Substitutions in a nanobody against Sphingomonas DNA repair protein RadC

Target, RadC: MDYLTFDLRSETNETFRSLYLNARHELLAQDTTAKGTIDAAPFLPREIIGRALEIGATAIIVAHNHPSGDPSPSARDLECTRLLARLCHDLDISFLDHVIVGRGSFVSLRREGALE

Starting nanobody, numbered sequentially along the chain: EVQLQASGGGLVQAGGSLRLSCAASRSIFLALEAGWYRQAPGKQRELVASIISNVLIYYPDSVKGRFAISRDNAENTVYLQMNSLKPEDTAVYYCNTLSRSDEDFWGQGTQVTVSS

All structures and binding outcomes here are computed predictions, not measurements.

1. Leu32Tyr changes a binder CDR1 residue that rests against target Arg110. In which direction does it push binding? Prediction: Nowhere; it stays put. The tyrosine keeps that contact, reaches target Leu96 and Asp97, and hydrogen-bonds to the aspartate. These additions bring no clear benefit, and the starting design remains the current lead.

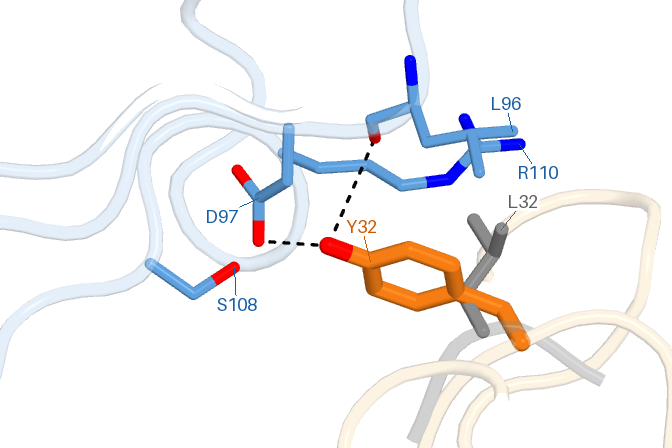
Leu32Tyr near target Leu96, Asp97 and Arg110, with the old side chain gray, the new one orange and target residues blue. Dashes in these pictures mark polar contacts in a single prediction; the description keeps to bonds found in a majority of the models.

2. Val55Asp replaces a CDR2 valine that pairs its backbone with target Leu4 and touches target Leu21. What does it do to the interaction? Prediction: It loosens it. The variant cannot be placed reliably on RadC and is dropped. A carboxylate is probably costly to strip of water beside a leucine.

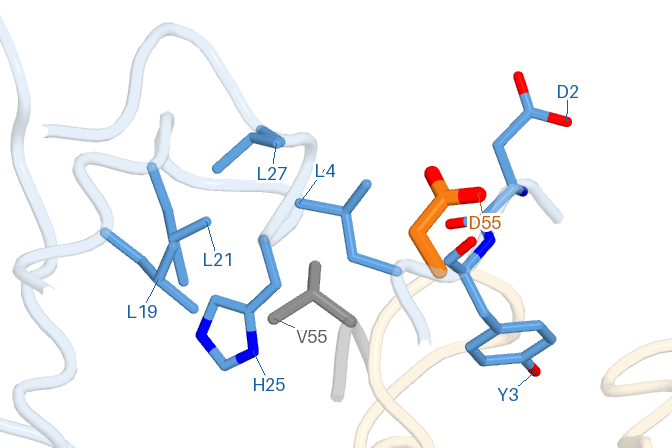
Val55Asp laid onto the earlier design's pose, with target Leu4, Leu19, Leu21 and Leu27.

3. Asp102Arg reverses the charge of a CDR3 residue that forms a salt bridge with target Arg110. Does it make the binder stick better? Prediction: No, binding stays roughly where it was. The arginine finds other target partners: a salt bridge with Glu116, a hydrogen bond to the Arg111 backbone and contact with Gly113. Binder Asn96 loses its hydrogen bond to target Arg111. Gains and losses seem to cancel, and Asp102 stays.

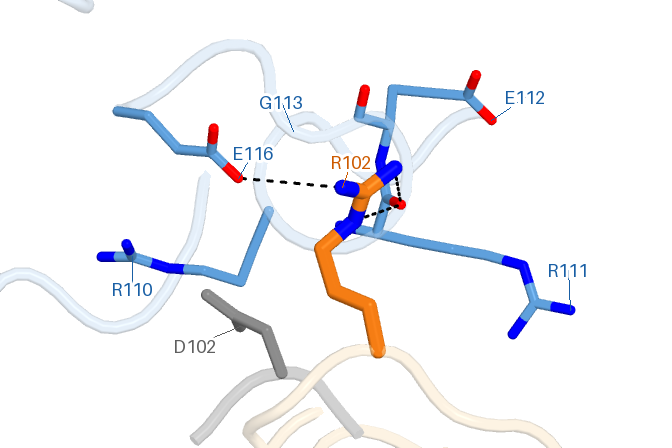
Asp102Arg with target Arg110, Arg111, Gly113 and Glu116.

4. Asn54Phe enlarges a CDR2 residue that only grazes target Met1, Asp2, Tyr3 and His25. Which way does binding move? Prediction: Downward. No dependable complex emerges, so contacts cannot explain the loss, though the ring may be too bulky for this part of the loop. The current lead stands.

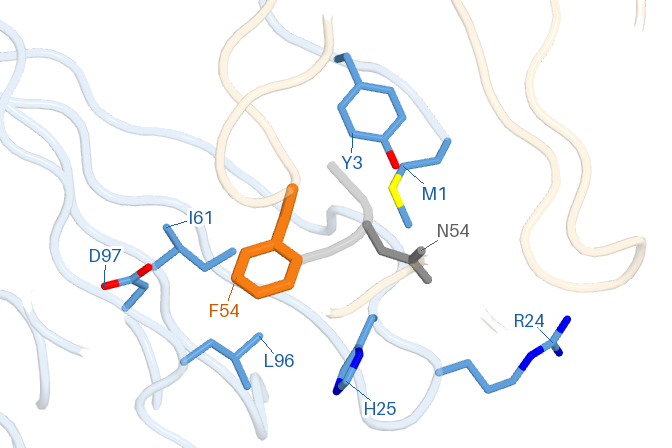
Asn54Phe with target Met1, Tyr3 and His25.

5. Leu56Val shortens a CDR2 side chain lying against target Phe6, Leu19 and Ile61. What happens to the interaction? Prediction: Nothing notable; it holds. Valine keeps two of these partners, Phe6 and Ile61. Among other shifts, binder Ile52 leaves target Val99 and Phe106, while binder Ser53 gains a hydrogen bond to target His25. A smaller hydrophobic residue appears tolerable but is not adopted.

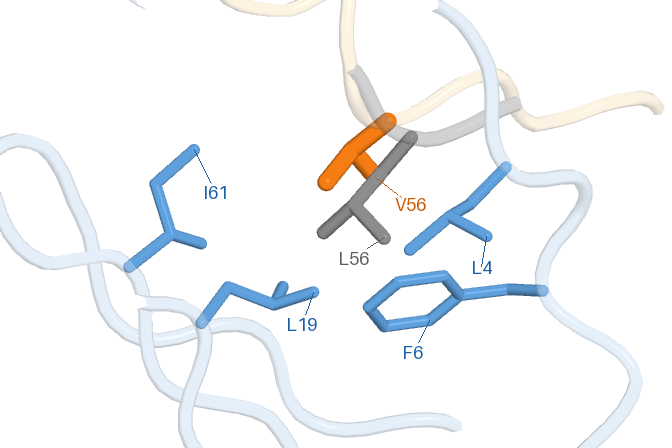
Leu56Val with target Phe6, Leu19 and Ile61.

6. Ile52Lys + Leu56Thr alters that same leucine and a CDR2 isoleucine that meets target Val99 and Phe106. Does the binder hold on better? Prediction: No, binding becomes far worse. The variant has no trustworthy placement and is discarded. Charged and polar groups probably suit this hydrophobic surface poorly, although neither substitution can be blamed individually.

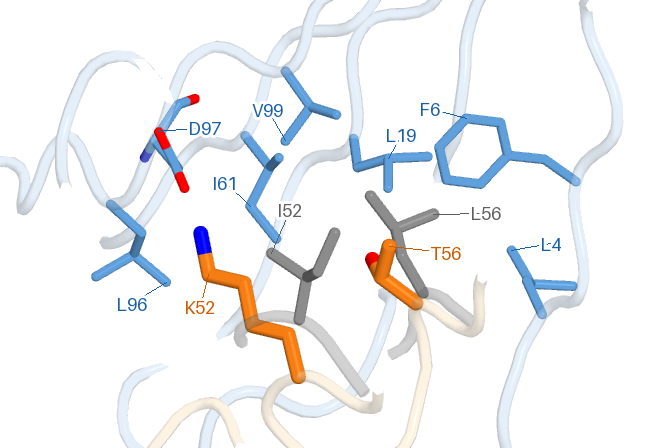
Ile52Lys + Leu56Thr laid onto the earlier design's pose, with target Phe6, Leu19, Ile61 and Val99.

7. Tyr59Trp enlarges a CDR2 residue that touches target Thr5 and hydrogen-bonds through its backbone to target Arg9. In which direction does it push binding? Prediction: Downward. The bound arrangement becomes uncertain, so a poor fit for the larger indole ring is only a possible cause. The current lead is unchanged.

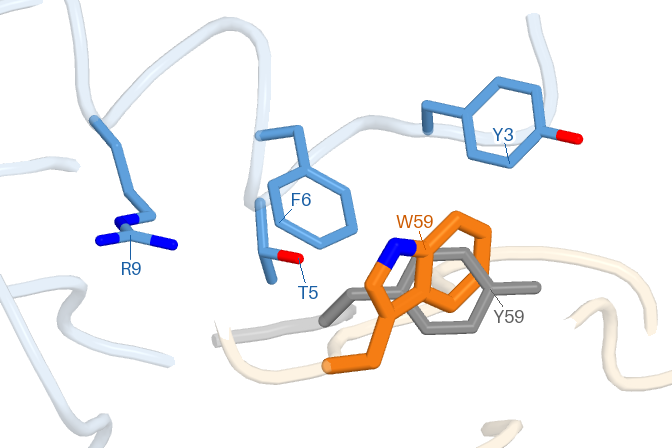
Tyr59Trp with target Tyr3, Thr5 and Arg9.

8. Ser50Glu adds a charge where CDR2 meets target Phe106. What does it do to the interaction? Prediction: Little; the interaction holds. Glutamate keeps that contact and forms a salt bridge with target Arg111. Other contacts shift, with binder Ile52 leaving target Val99 and Phe106, which may offset the new charge pair. Ser50 stays.

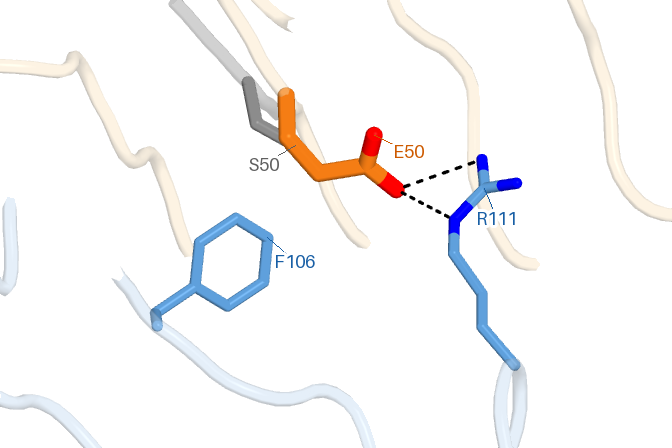
Ser50Glu with target Phe106 and Arg111.

9. Leu98Phe puts a ring in place of a CDR3 leucine resting on target Arg111. Does it make the binder stick better? Prediction: Yes, it improves binding. The partner is unchanged, but a flat aromatic face may lie against arginine more favorably, perhaps through a cation–π interaction. This variant becomes the current lead.

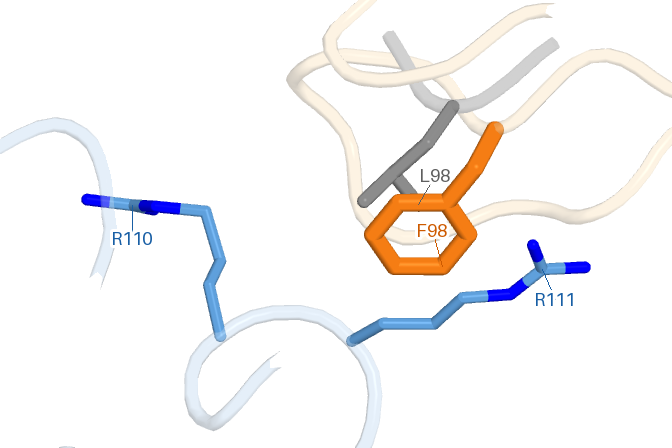
Leu98Phe with target Arg110 and Arg111.

10. Leu32His replaces the CDR1 leucine beside target Arg110. Which way does binding go? Prediction: Upward. Histidine keeps that contact, adds target Leu96 and Asp97, and hydrogen-bonds to the latter. Tyrosine makes the same contacts in variant 1 without a gain, so these alone do not explain the result; the smaller ring or the presence of binder Phe98 may matter. His32 joins the current lead.

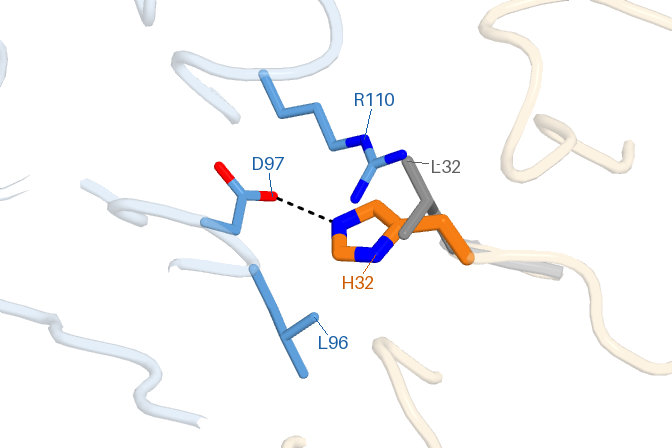
Leu32His with target Leu96, Asp97 and Arg110.

11. Leu56Ile + Phe98Gln changes a binder leucine that now just brushes target Val99, along with the ring that now lies against target Arg110 and Arg111. What becomes of the interaction? Prediction: It loosens greatly. No reliable complex is found, and the pair is dropped. Losing the aromatic face is a plausible cause, but the branching of isoleucine could also contribute.

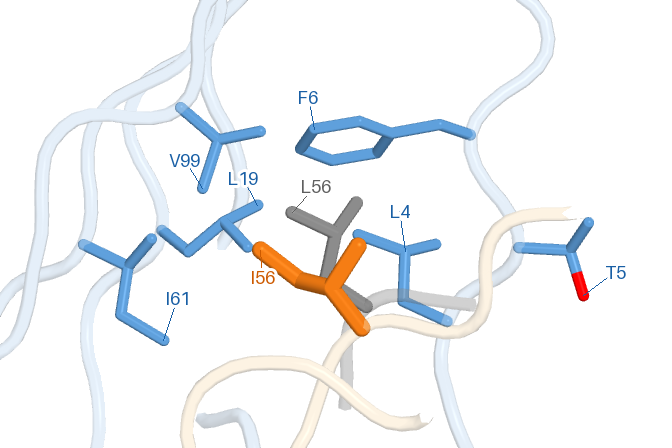
Leu56Ile with target Phe6, Leu19, Ile61 and Val99.

12. Phe98Ile, on its own, replaces the binder ring that contacts target Arg110 and Arg111. Does binding improve? Prediction: No, it becomes far worse. Isoleucine retains only target Arg111, and binder His32 loses its packing against target Leu96 and Asp97. Hydrophobicity alone seems insufficient here, with a flat ring preferred over a branched chain. Phe98 stays.

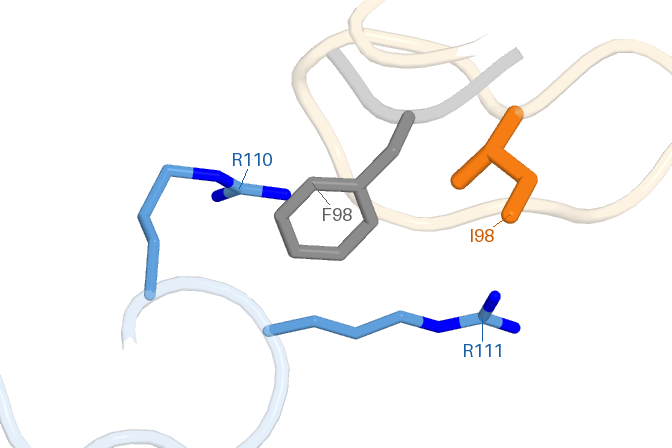
Phe98Ile with target Arg110 and Arg111.

13. Tyr58Leu replaces a CDR2 tyrosine that touches target Arg9, Val101, Gly104, Ser105 and Phe106, with hydrogen bonds to that arginine and the serine's backbone. In which direction does it push binding? Prediction: Upward. Leucine gives up those bonds and settles among target Phe6, Leu8 and Phe106, while binder Val55 gains target Leu27. A better fit among nonpolar side chains probably outweighs the lost polar contacts. Leu58 is carried forward.

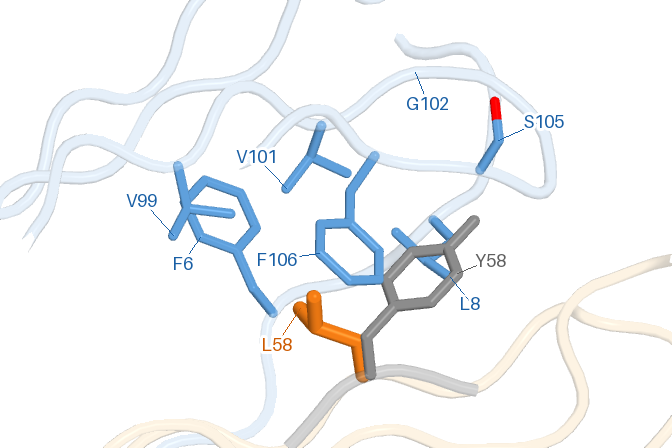
Tyr58Leu with target Phe6, Leu8 and Phe106.

14. His32Gln + Ile51Phe changes the binder histidine at target Leu96, Asp97 and Arg110, and a CDR2 isoleucine against target Tyr3. What does this do to the interaction? Prediction: It loosens it sharply. Glutamine keeps target Arg110 and hydrogen-bonds to the backbone of target Leu96 but loses the aspartate, while phenylalanine still meets target Tyr3. Binder Glu33 now sits near target Asp97, suggesting charge repulsion. The substitutions' effects cannot be separated, and neither is kept.

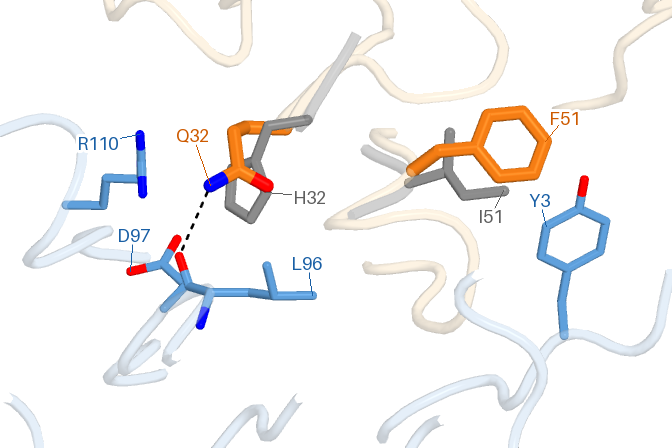
His32Gln + Ile51Phe with target Tyr3, Leu96, Asp97 and Arg110.

15. Phe98Leu + Ser99Thr alters the CDR3 ring on target Arg110 and Arg111 and its neighbor, which skims target Arg110. Does the binder stick better? Prediction: No, binding is much worse. Leucine still reaches both arginines, threonine has no stable partner, and binder Ile52 and Leu58 lose target Val99 and Leu8, respectively. A preference for the ring fits variants 9 and 12, although threonine may add to the loss. The current lead stands.

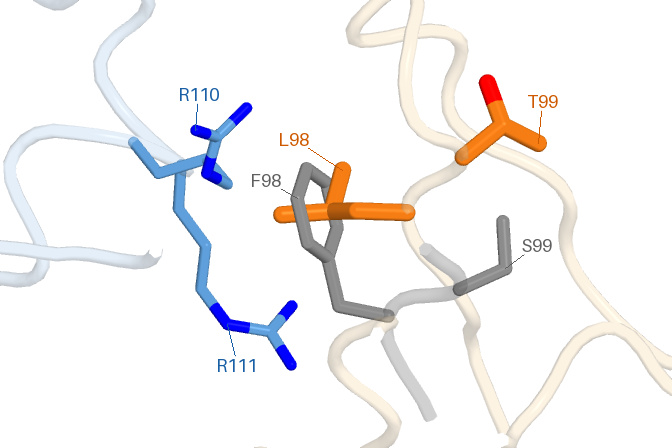
Phe98Leu + Ser99Thr with target Arg110 and Arg111.

16. Val55Arg + Leu56Ala changes adjacent CDR2 residues. The valine pairs its backbone with target Leu4 and touches target Leu21 and Leu27, while the leucine meets target Leu4 and Val99. Which way does binding move? Prediction: Steeply downward. The variant lacks a convincing bound position and is set aside. As with aspartate at 55, a charge among leucines is probably unfavorable, and alanine may also leave a gap.

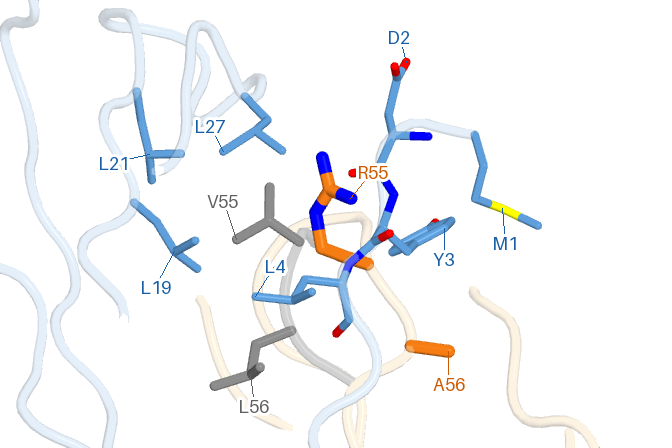
Val55Arg + Leu56Ala laid onto the earlier design's pose, with target Leu4, Leu21 and Leu27.

17. Asn54Gly + Tyr59Val shrinks two lightly engaged CDR2 residues, the first near target Asp2 and Tyr3, the second near target Thr5 and Leu8. What happens to the interaction? Prediction: It tightens. Both new residues make only glancing contact, but binder Val55, Ile57 and Pro60 gain target Leu19, Thr5 and Leu8, respectively. Smaller side chains may let the segment settle closer, though neither substitution can take sole credit. Both enter the current lead.

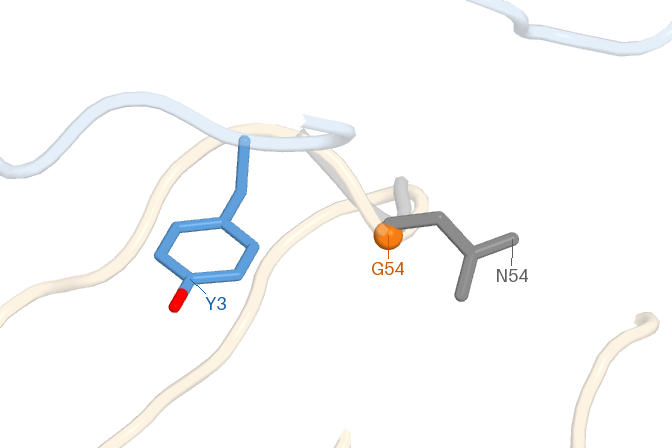
Asn54Gly with target Tyr3.

18. Val59Tyr + Arg100Leu replaces a binder valine that grazes target Phe6 and Leu8, and a CDR3 arginine that hydrogen-bonds to target His25 and, through its backbone, target Arg110. Does the binder hold on better? Prediction: No, binding worsens. Tyrosine contacts target Thr5 as binder Ile57 loses it, and leucine keeps only the backbone bond. Either the rearranged packing or the lost bond to histidine could be responsible. Neither substitution is kept.

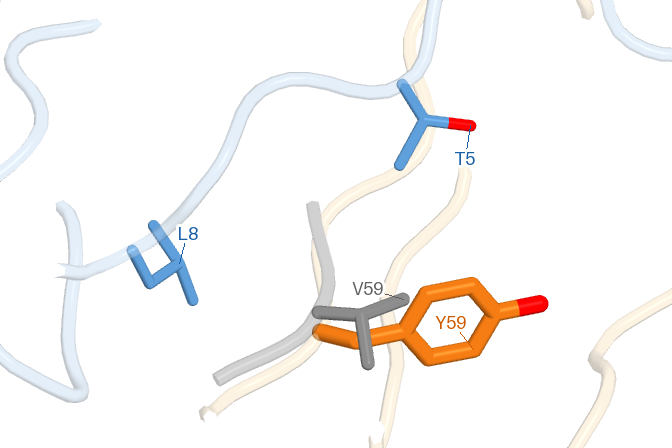
Val59Tyr with target Thr5 and Leu8.

The best design overall is variant 17, which carries Leu32His + Asn54Gly + Tyr58Leu + Tyr59Val + Leu98Phe. It is predicted to bind far better than the starting nanobody, and its interface is modelled with confidence.

Final sequence: EVQLQASGGGLVQAGGSLRLSCAASRSIFLAHEAGWYRQAPGKQRELVASIISGVLILVPDSVKGRFAISRDNAENTVYLQMNSLKPEDTAVYYCNTFSRSDEDFWGQGTQVTVSS

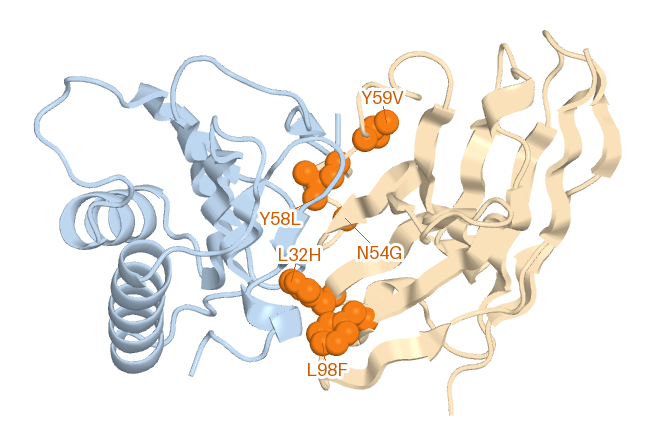
The whole final complex, with the target pale blue, the binder pale orange and side chains that differ from the start as orange spheres.

The predictions favor a binder whose CDR2 combines backbone pairing with nonpolar side chains. Binder Val55 pairs with target Leu4, and binder Ile57 with target Leu4 and Phe6. Binder Ile52, Val55, Leu56 and Leu58 cover a hydrophobic surface formed by target Leu8, Leu19, Leu21, Val99 and Phe106. Leucine is preferred to tyrosine at 58, valine is tolerated at 56, and glycine at 54 and valine at 59 are favored as a pair.

At target Arg110 and Arg111, the predictions favor an aromatic ring at binder position 98, with histidine at 32 reaching target Asp97. The final model also retains salt bridges from binder Glu33, Asp102 and Asp104 to those arginines, another from binder Lys64 to target Asp7, and a hydrogen bond from binder Arg100 to target His25, though none is shown to be essential.

The changes to avoid in the binder, by these predictions, are charges on the hydrophobic face of CDR2, especially at 55, added aromatic bulk at 54 or 59, and loss of the ring at 98. An extra hydrogen bond or salt bridge does not by itself ensure stronger predicted binding.